# A nanobody against a DUF1871 protein

The surface this nanobody covers is mostly helical, with an adjoining loop, and it mixes charged and hydrophobic side chains. It belongs to a DUF1871 domain-containing protein from Bacillales. All structures and binding changes described here come from computation, not from experiment.

Target sequence: MRKELQTNLQFVDVLNEWDPFHLKNGDYDTEIADTIQAVHELNDPSKLAKRIQAIYEFSFEKIIPMNSCLKVAEELLMIKENESCSL

Starting nanobody: QVQLVETGGGLVQAGGSLRLSCAASGNISSFNRMGWYRQAPGKQRELVAAITDDGFPEYADSVQGRFTISRDNAKNAVYLQMNSLTPEDTAVYFCNARRVISYESGESIDYWGQGTQVTVSS

Modelled complex:
């Protein structure tokens, strides 16, 4: 209940600080929402990284390097795992 | 070196359906993404649907729920099933394949088909 809201806020914090195309103004609101949905659907870092790359590529016609997508995917999945193992 | 050939275009009445096919001369499992773009007369080309090498599809808002992209690696082909067509779907539809050649930069190569005309009459 309150924990799910906390976790989603942590995902938003991570993704708001991530500016893979150096756009400066957080024009990623739709992509962040789609990425958060993907974090809830996927547990494998490689699959999540590919999904993140695809989400941003579709919107921007630009490809985030996979090592960057993997890094953020692993961070998001660590937050998700802390939810299930909290306390 | 890679050739993409679209088929399945044509004339259809509004509310009808068409299935586009894109056959590739190379192994499509080597492309990170394949997709369909369309260009209506006097308009910019727009991305309609894309599918990743592991099968994740995405759609433009204007076609969500009506179009379905799929790939068949064994047949080396990508398909676009188009349902509930409207005259606004009238365009030349292009198959695209994208291969990422640098993980560090995201640099990629795009391959394009010659396009197939879809015309939706009222």
């Amino acid at each position: 209940m309150r924990k799910e809201l906390q976790t989603n806020l942590q995902f938003v914090d991570v993704l708001n600080e991530w500016d893979p195309f150096h756009l400066k103004n957080g024009d990623y609101d739709t992509e962040i929402a789609d990425t958060i949905q993907a974090v809830h659907e996927l547990n494998d870092p490689s699959k999540l990284a590919k999904r993140i790359q695809a989400i941003y590529e579709f919107s921007f016609e630009k490809i985030i390097p996979m090592n960057s997508c993997l890094k953020v995917a692993e961070e998001l999945l660590m937050i998700k795992e802390n939810e299930s193992c909290s306390l | 070196q890679v050739q993409l050939v679209e088929t399945g275009g044509g004339l259809v009445q509004a509310g009808g359906s068409l299935r586009l096919s894109c056959a590739a001369s190379g192994n499509i499992s080597s492309f990170n993404r394949m997709g369909w773009y369309r260009q209506a007369p006097g308009k910019q080309r727009e991305l309609v649907a894309a599918i990743t090498d592991d099968g994740f599809p995405e759609y433009a808002d204007s076609v969500q729920g009506r179009f379905t992209i799929s790939r068949d690696n064994a047949k080396n082909a990508v398909y676009l099933q188009m349902n509930s067509l409207t005259p606004e779907d009238t365009a030349v539809y292009f198959c695209n394949a994208r291969r990422v050649i640098s993980y560090e930069s995201g640099e990629s190569i795009d391959y394009w088909g010659q396009g197939t005309q879809v015309t939706v009459s009222s």

Initially, the binder's CDR2 loop lies along the target helix from Lys50 to Phe58, while CDR3 follows the stretch from Ile63 to Asn67. Binder Arg33 and Arg98 face target Glu57 and Glu61. Each mutant is made from the working design, the best nanobody up to that point.

## CDR3 and the helix-facing loops

Problem: What does p.Ser105Gly, in the binder's CDR3, do to predicted binding?

Solution: Computed binding stays about level. Ser105 only grazes target Ile63 and Pro65, and glycine still brushes Pro65, so the serine side chain seems to contribute little. The mutation is not kept.

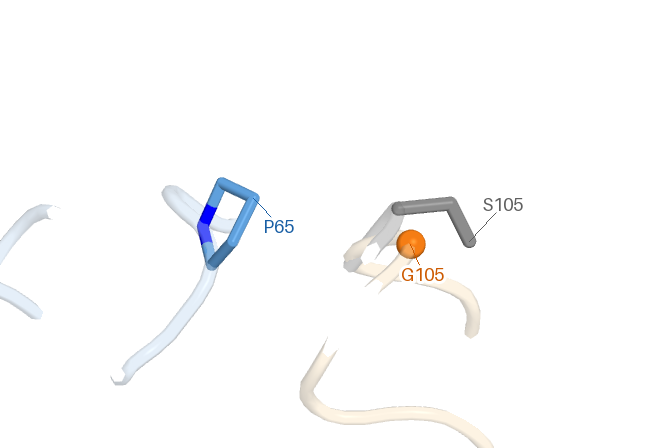
The site of p.Ser105Gly beside target Pro65, with the old side chain in gray, the new in orange and target residues in blue. In every panel, a dashed line is a polar contact in that particular model; the text follows the consensus of the predictions, so the two can differ.

Problem: How does p.Gly106Tyr, which adds an aromatic ring to CDR3, fare?

Solution: It is expected to reduce affinity. Glycine skims target Ile63 and Pro65, whereas tyrosine rests against Phe21, Ile63, Ile64 and Pro65 and hydrogen-bonds to the backbone of Pro20. These added contacts do not explain the loss. The working design is unchanged.

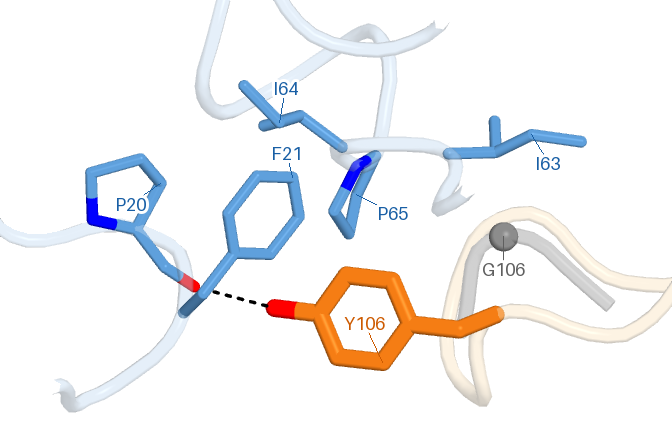
The mutation p.Gly106Tyr among target Pro20, Phe21, Ile63, Ile64 and Pro65.

Problem: What follows from combining p.Arg33Phe in CDR1 with p.Thr52Ala and p.Phe56Ile in CDR2?

Solution: The predicted loss is large, and none is retained. Beforehand, binder Arg33 forms salt bridges with target Glu57 and Glu61, Thr52 lightly touches Ala54, and Phe56 lies against Arg51 and Ala54. The mutant cannot be placed reliably on the target. Losing the charge pairs is a plausible cause, but the mutations' effects cannot be separated.

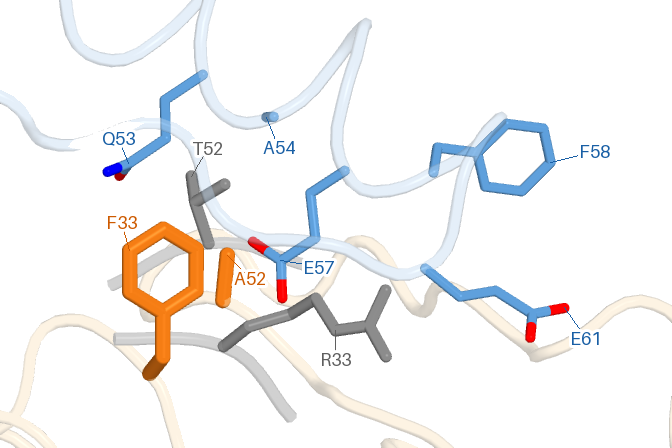
The mutations p.Arg33Phe and p.Thr52Ala with target Gln53, Ala54, Glu57, Phe58 and Glu61.

Problem: What happens when p.Gly106Pro restricts the CDR3 backbone?

Solution: Computed binding goes up. Proline settles against target Ile63, which glycine only skims. Nearby, binder Tyr103 gains a backbone-to-backbone hydrogen bond with target Asn67, and Glu104 packs against that same residue, although binder Arg33 and Arg98 lose their salt bridges to Glu61. Replacing a flexible glycine may help seat the loop. This mutant becomes the working design.

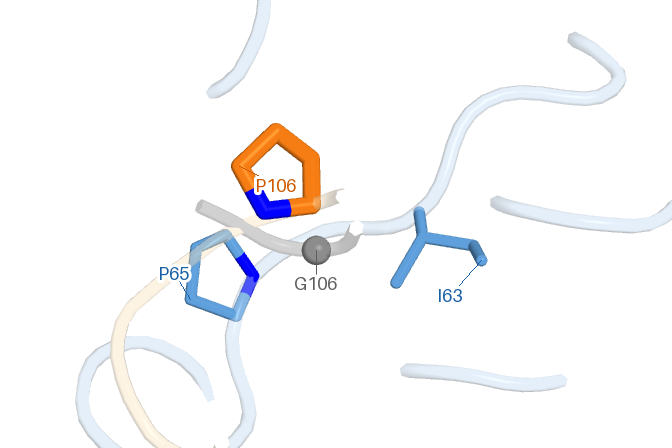
The mutation p.Gly106Pro next to target Ile63 and Pro65.

Problem: In CDR3, p.Tyr103Asp trades a ring for a short acid. Which way does the prediction move?

Solution: The mutation is expected to enhance affinity and is carried forward. Aspartate keeps the backbone hydrogen bonds to target Met66 and Asn67 and still leans on Met66. Binder residues 103 and 104 stop packing against Asn67, while Arg98 regains its salt bridge to target Glu61. Main-chain pairing needs no ring, which may be why tyrosine is dispensable.

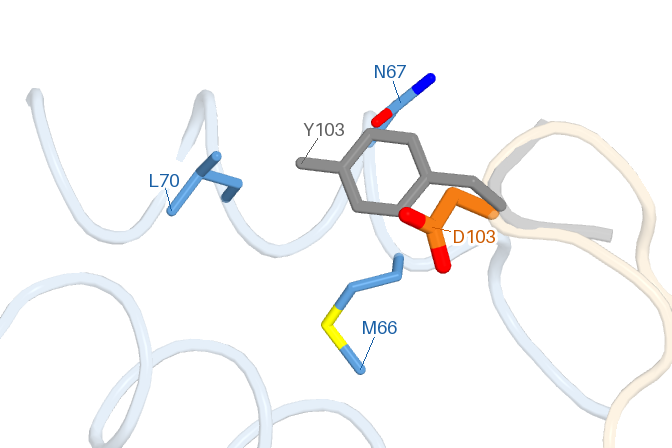
The mutation p.Tyr103Asp with target Met66, Asn67 and Leu70.

## CDR2 against the helix

Problem: How does an acid fare in CDR2, as p.Phe56Asp?

Solution: Computed binding falls sharply. In the working design, Phe56 covers target Arg51, Ala54 and Ile55, while the mutant yields no trustworthy arrangement of the complex. A small, charged group probably cannot replace that nonpolar cover, even with an arginine nearby. Phenylalanine stays.

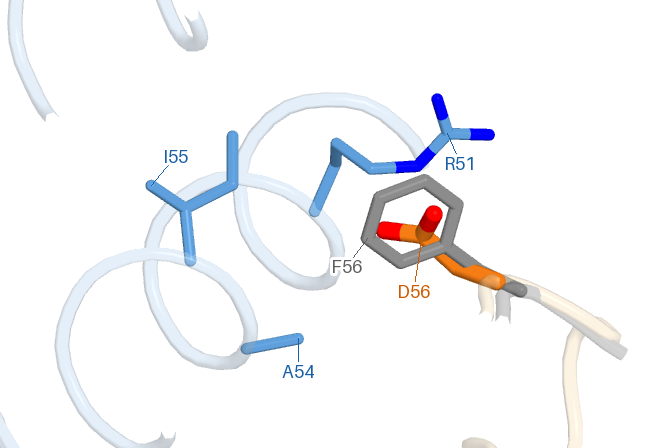
The mutation p.Phe56Asp, laid onto the earlier design's pose, with target Arg51, Ala54 and Ile55.

Problem: What does the larger aromatic group of p.Phe56Trp do at this position?

Solution: It brings a large predicted loss and is set aside. Tryptophan keeps the contact with target Arg51 but gives up Ala54 and Ile55. Together with the aspartate result, this suggests that the patch selects for shape as well as hydrophobicity.

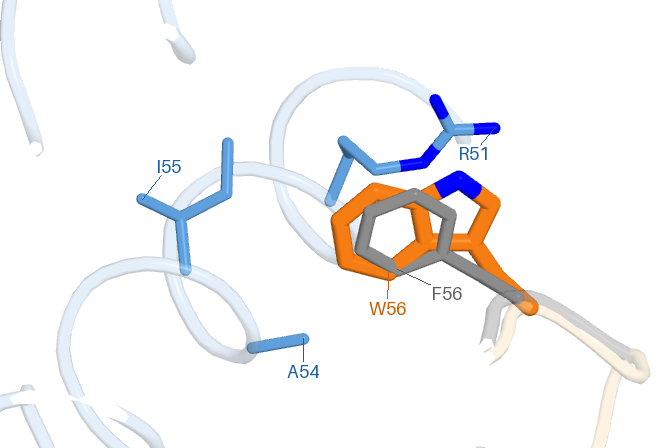
The mutation p.Phe56Trp beside target Arg51, Ala54 and Ile55.

## The target loop and the glutamate pair

Problem: What is the effect of p.Ser105Arg, which puts a long, basic side chain in CDR3?

Solution: It is expected to reduce affinity greatly, so serine remains. Both residues make only glancing contact with target Pro65, leaving the drop unexplained. A position that tolerates glycine need not tolerate added bulk and charge.

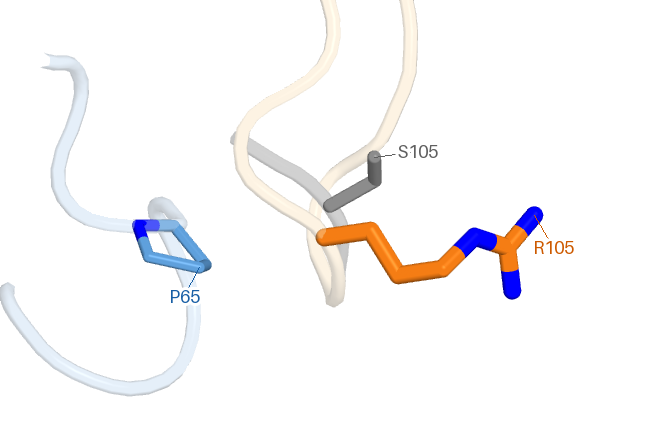
The mutation p.Ser105Arg near target Pro65.

Problem: How does the model respond to p.Arg33Gln in CDR1?

Solution: Computed binding drops steeply, and the mutant is discarded. Arginine lies against target Glu57 and pairs with both Glu57 and Glu61. With glutamine, the nanobody's placement becomes uncertain. A neutral amide can donate hydrogen bonds but cannot form salt bridges, so positive charge probably matters here.

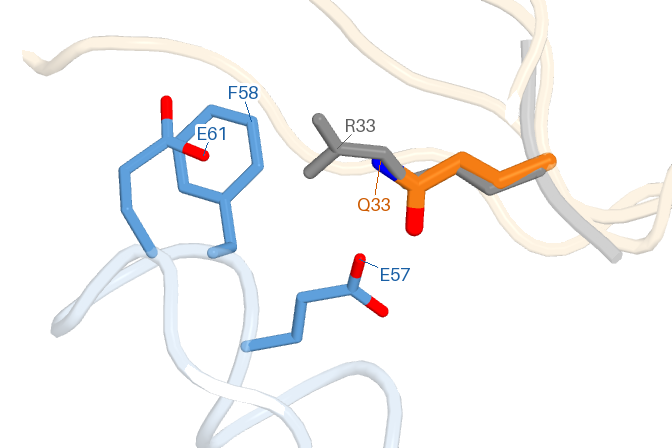
The mutation p.Arg33Gln, laid onto the earlier design's pose, with target Glu57, Phe58 and Glu61.

## Across the helix and loop

Problem: What comes of p.Glu58Gly in CDR2 together with p.Val100Thr and p.Asp103Leu in CDR3?

Solution: The result is a predicted loss. Glycine gives up most of binder Glu58's contact with target Phe58. Threonine meets target Ile63 as valine does, leucine preserves the backbone bonds to Met66 and Asn67, and binder Pro106 gains packing against Pro65. Uncovering Phe58 may contribute, but no single mutation can be blamed. All are dropped.

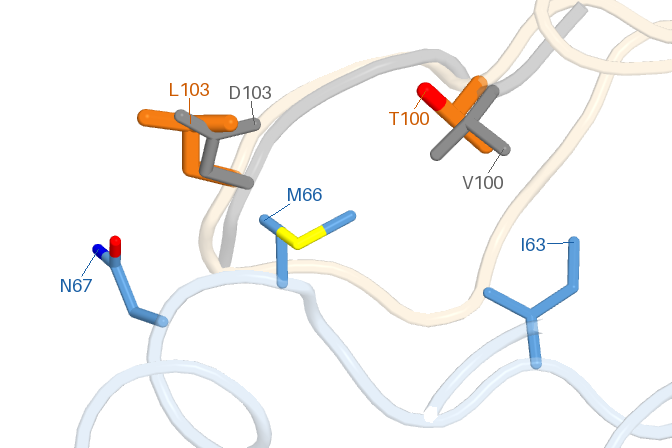
The mutations p.Asp103Leu and p.Val100Thr with target Ile63, Met66 and Asn67.

Problem: In CDR2, p.Glu58Gln turns an acid into an amide. What is the outcome?

Solution: There is a predicted gain. Glutamine maintains the packing against target Phe58, adds packing against Ala54 and hydrogen-bonds to the Ala54 backbone. Unlike a charged carboxylate, an amide can donate a hydrogen bond to a backbone carbonyl, which may account for the improvement. Gln58 joins the working design.

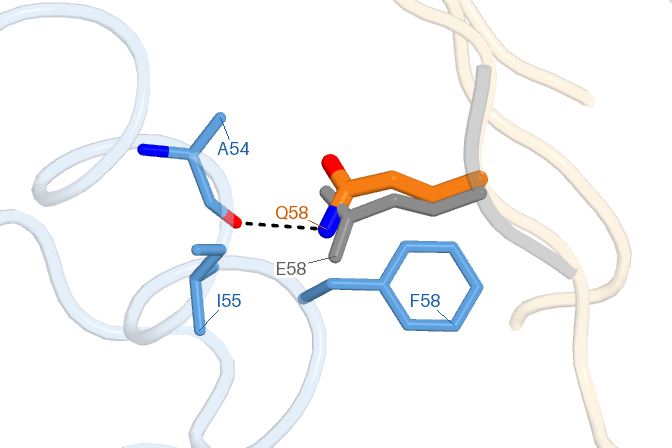
The mutation p.Glu58Gln with target Ala54, Ile55 and Phe58.

## The CDR1 side

Problem: What does the hydrophobic substitution p.Ser30Ile do in CDR1?

Solution: Predicted affinity is essentially unchanged. Neither serine nor isoleucine makes lasting contact with the target, so the added nonpolar surface apparently finds no partner. The working design keeps serine.

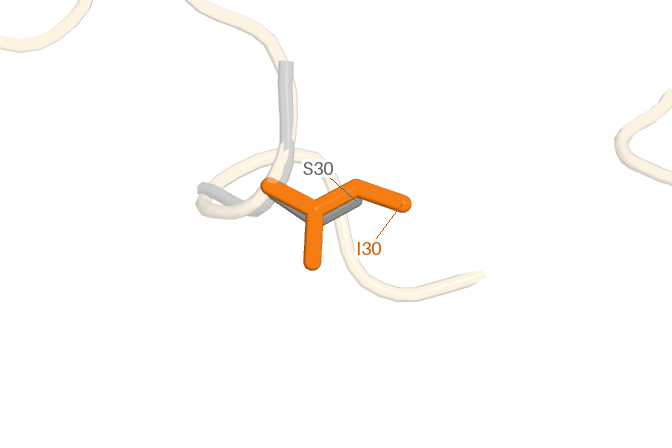
The mutation p.Ser30Ile, with no target residue close enough to be drawn.

Problem: How does p.Arg33Lys, an exchange of one basic residue for another, fare?

Solution: Computed binding goes down. Lysine keeps the packing and salt bridge with target Glu57 but not the bridge to Glu61. Binder Tyr37, in the framework, also loses its hydrogen bond and packing with Glu61, and Arg98 loses its bridge there. Charge alone thus seems insufficient, and arginine's broad, branched tip may organize the network. Arg33 is retained.

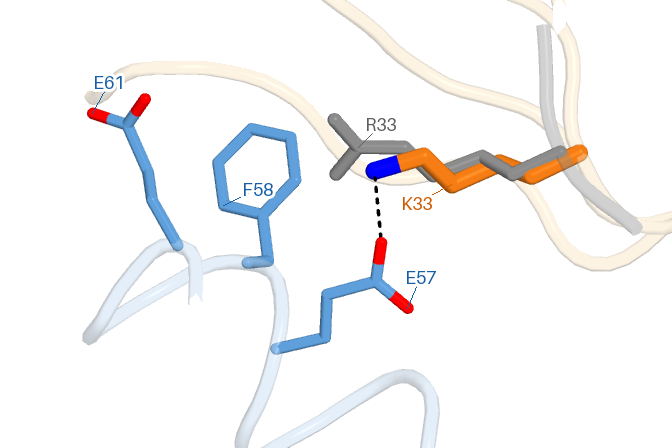
The mutation p.Arg33Lys with target Glu57, Phe58 and Glu61.

## CDR3 and its surroundings

Problem: What happens when p.Pro106Lys replaces the CDR3 proline?

Solution: Expected affinity holds about steady, and proline stays. In this working design, Pro106 only brushes target Ile63 and Pro65. Lysine rests against Pro65, and binder Phe56 picks up contact with target Ile55, with no evident net benefit.

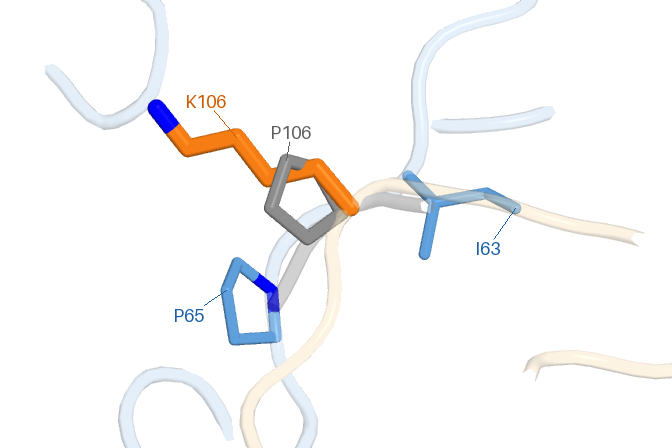
The mutation p.Pro106Lys beside target Ile63 and Pro65.

Problem: What about a neutral amide in the same place, p.Pro106Gln?

Solution: Computed binding hardly moves, and the mutation is not adopted. Glutamine grazes target Lys62 and Ile63. Binder Asp103 loses its backbone bonds to Met66 and Asn67, perhaps offset by new packing of binder Asp54, Phe56 and Asp103 against target Lys50, Ile55 and Pro65, respectively. Proline's ring therefore appears inessential, although the tyrosine mutant shows that not every replacement for glycine helps.

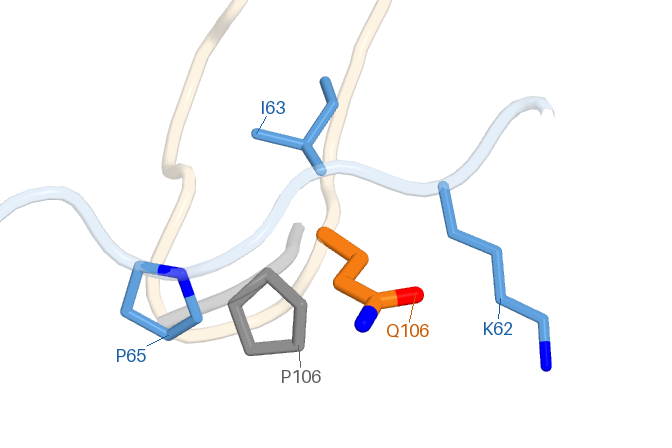
The mutation p.Pro106Gln with target Lys62, Ile63 and Pro65.

Problem: What results from p.Tyr59His in CDR2 combined with p.Val100His and p.Glu104Asp in CDR3?

Solution: Together they are expected to enhance affinity, and all are kept. His100 retains valine's contact with target Ile63, packs against Gln53 and hydrogen-bonds to Gln53 and Glu57. Asp104 hydrogen-bonds to target Asn67, which Glu104 only grazes in the preceding design. Binder residue 59 stays at the fringe of target Phe58, and Arg33 loses its salt bridge to Glu57. The new hydrogen bonds may explain the gain, but no mutant isolates their source.

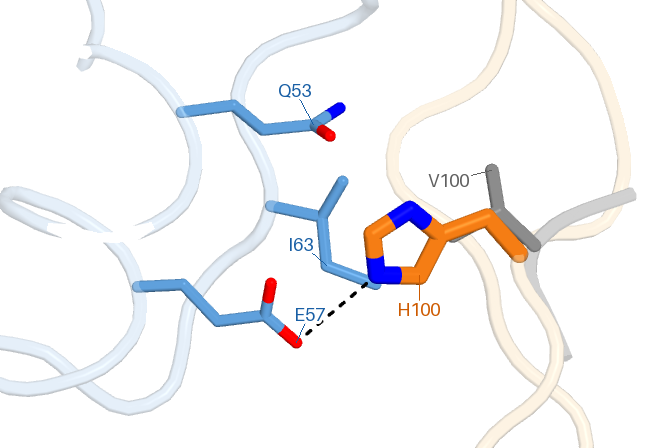
The mutation p.Val100His with target Gln53, Glu57 and Ile63.

## The whole interface

The best design overall carries p.Glu58Gln, p.Tyr59His, p.Val100His, p.Tyr103Asp, p.Glu104Asp and p.Gly106Pro. It shows a large predicted gain over the start, and its interface is modelled with confidence.

Final nanobody: QVQLVETGGGLVQAGGSLRLSCAASGNISSFNRMGWYRQAPGKQRELVAAITDDGFPQHADSVQGRFTISRDNAKNAVYLQMNSLTPEDTAVYFCNARRHISDDSPESIDYWGQGTQVTVSS

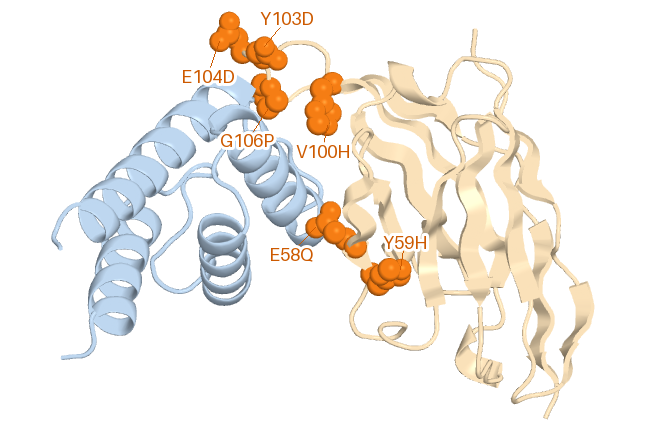
The whole final complex, with the target in pale blue, the binder in pale orange and side chains that differ from the start as orange spheres.

The predictions favor a binder that meets target Glu57 and Glu61 with arginines at 33 and 98, supported by Tyr37. Along the helix, they favor phenylalanine at 56 over target Arg51 and Ala54, and an amide at 58 that reaches the Ala54 backbone. Binder Leu47 and Ala50 also cover target Phe58, and Asp53 pairs with Lys50, though these positions are untested.

In CDR3, the predictions favor aspartate over tyrosine at 103, where the backbone pairs with target Met66 and Asn67. Proline suits 106, with lysine and glutamine about equal to it. The hydrogen-bonding His100 and Asp104 are supported only as a set with His59.

The substitutions to avoid, by the same predictions, are glutamine or lysine at 33, aspartate or tryptophan at 56, arginine at 105 and tyrosine at 106.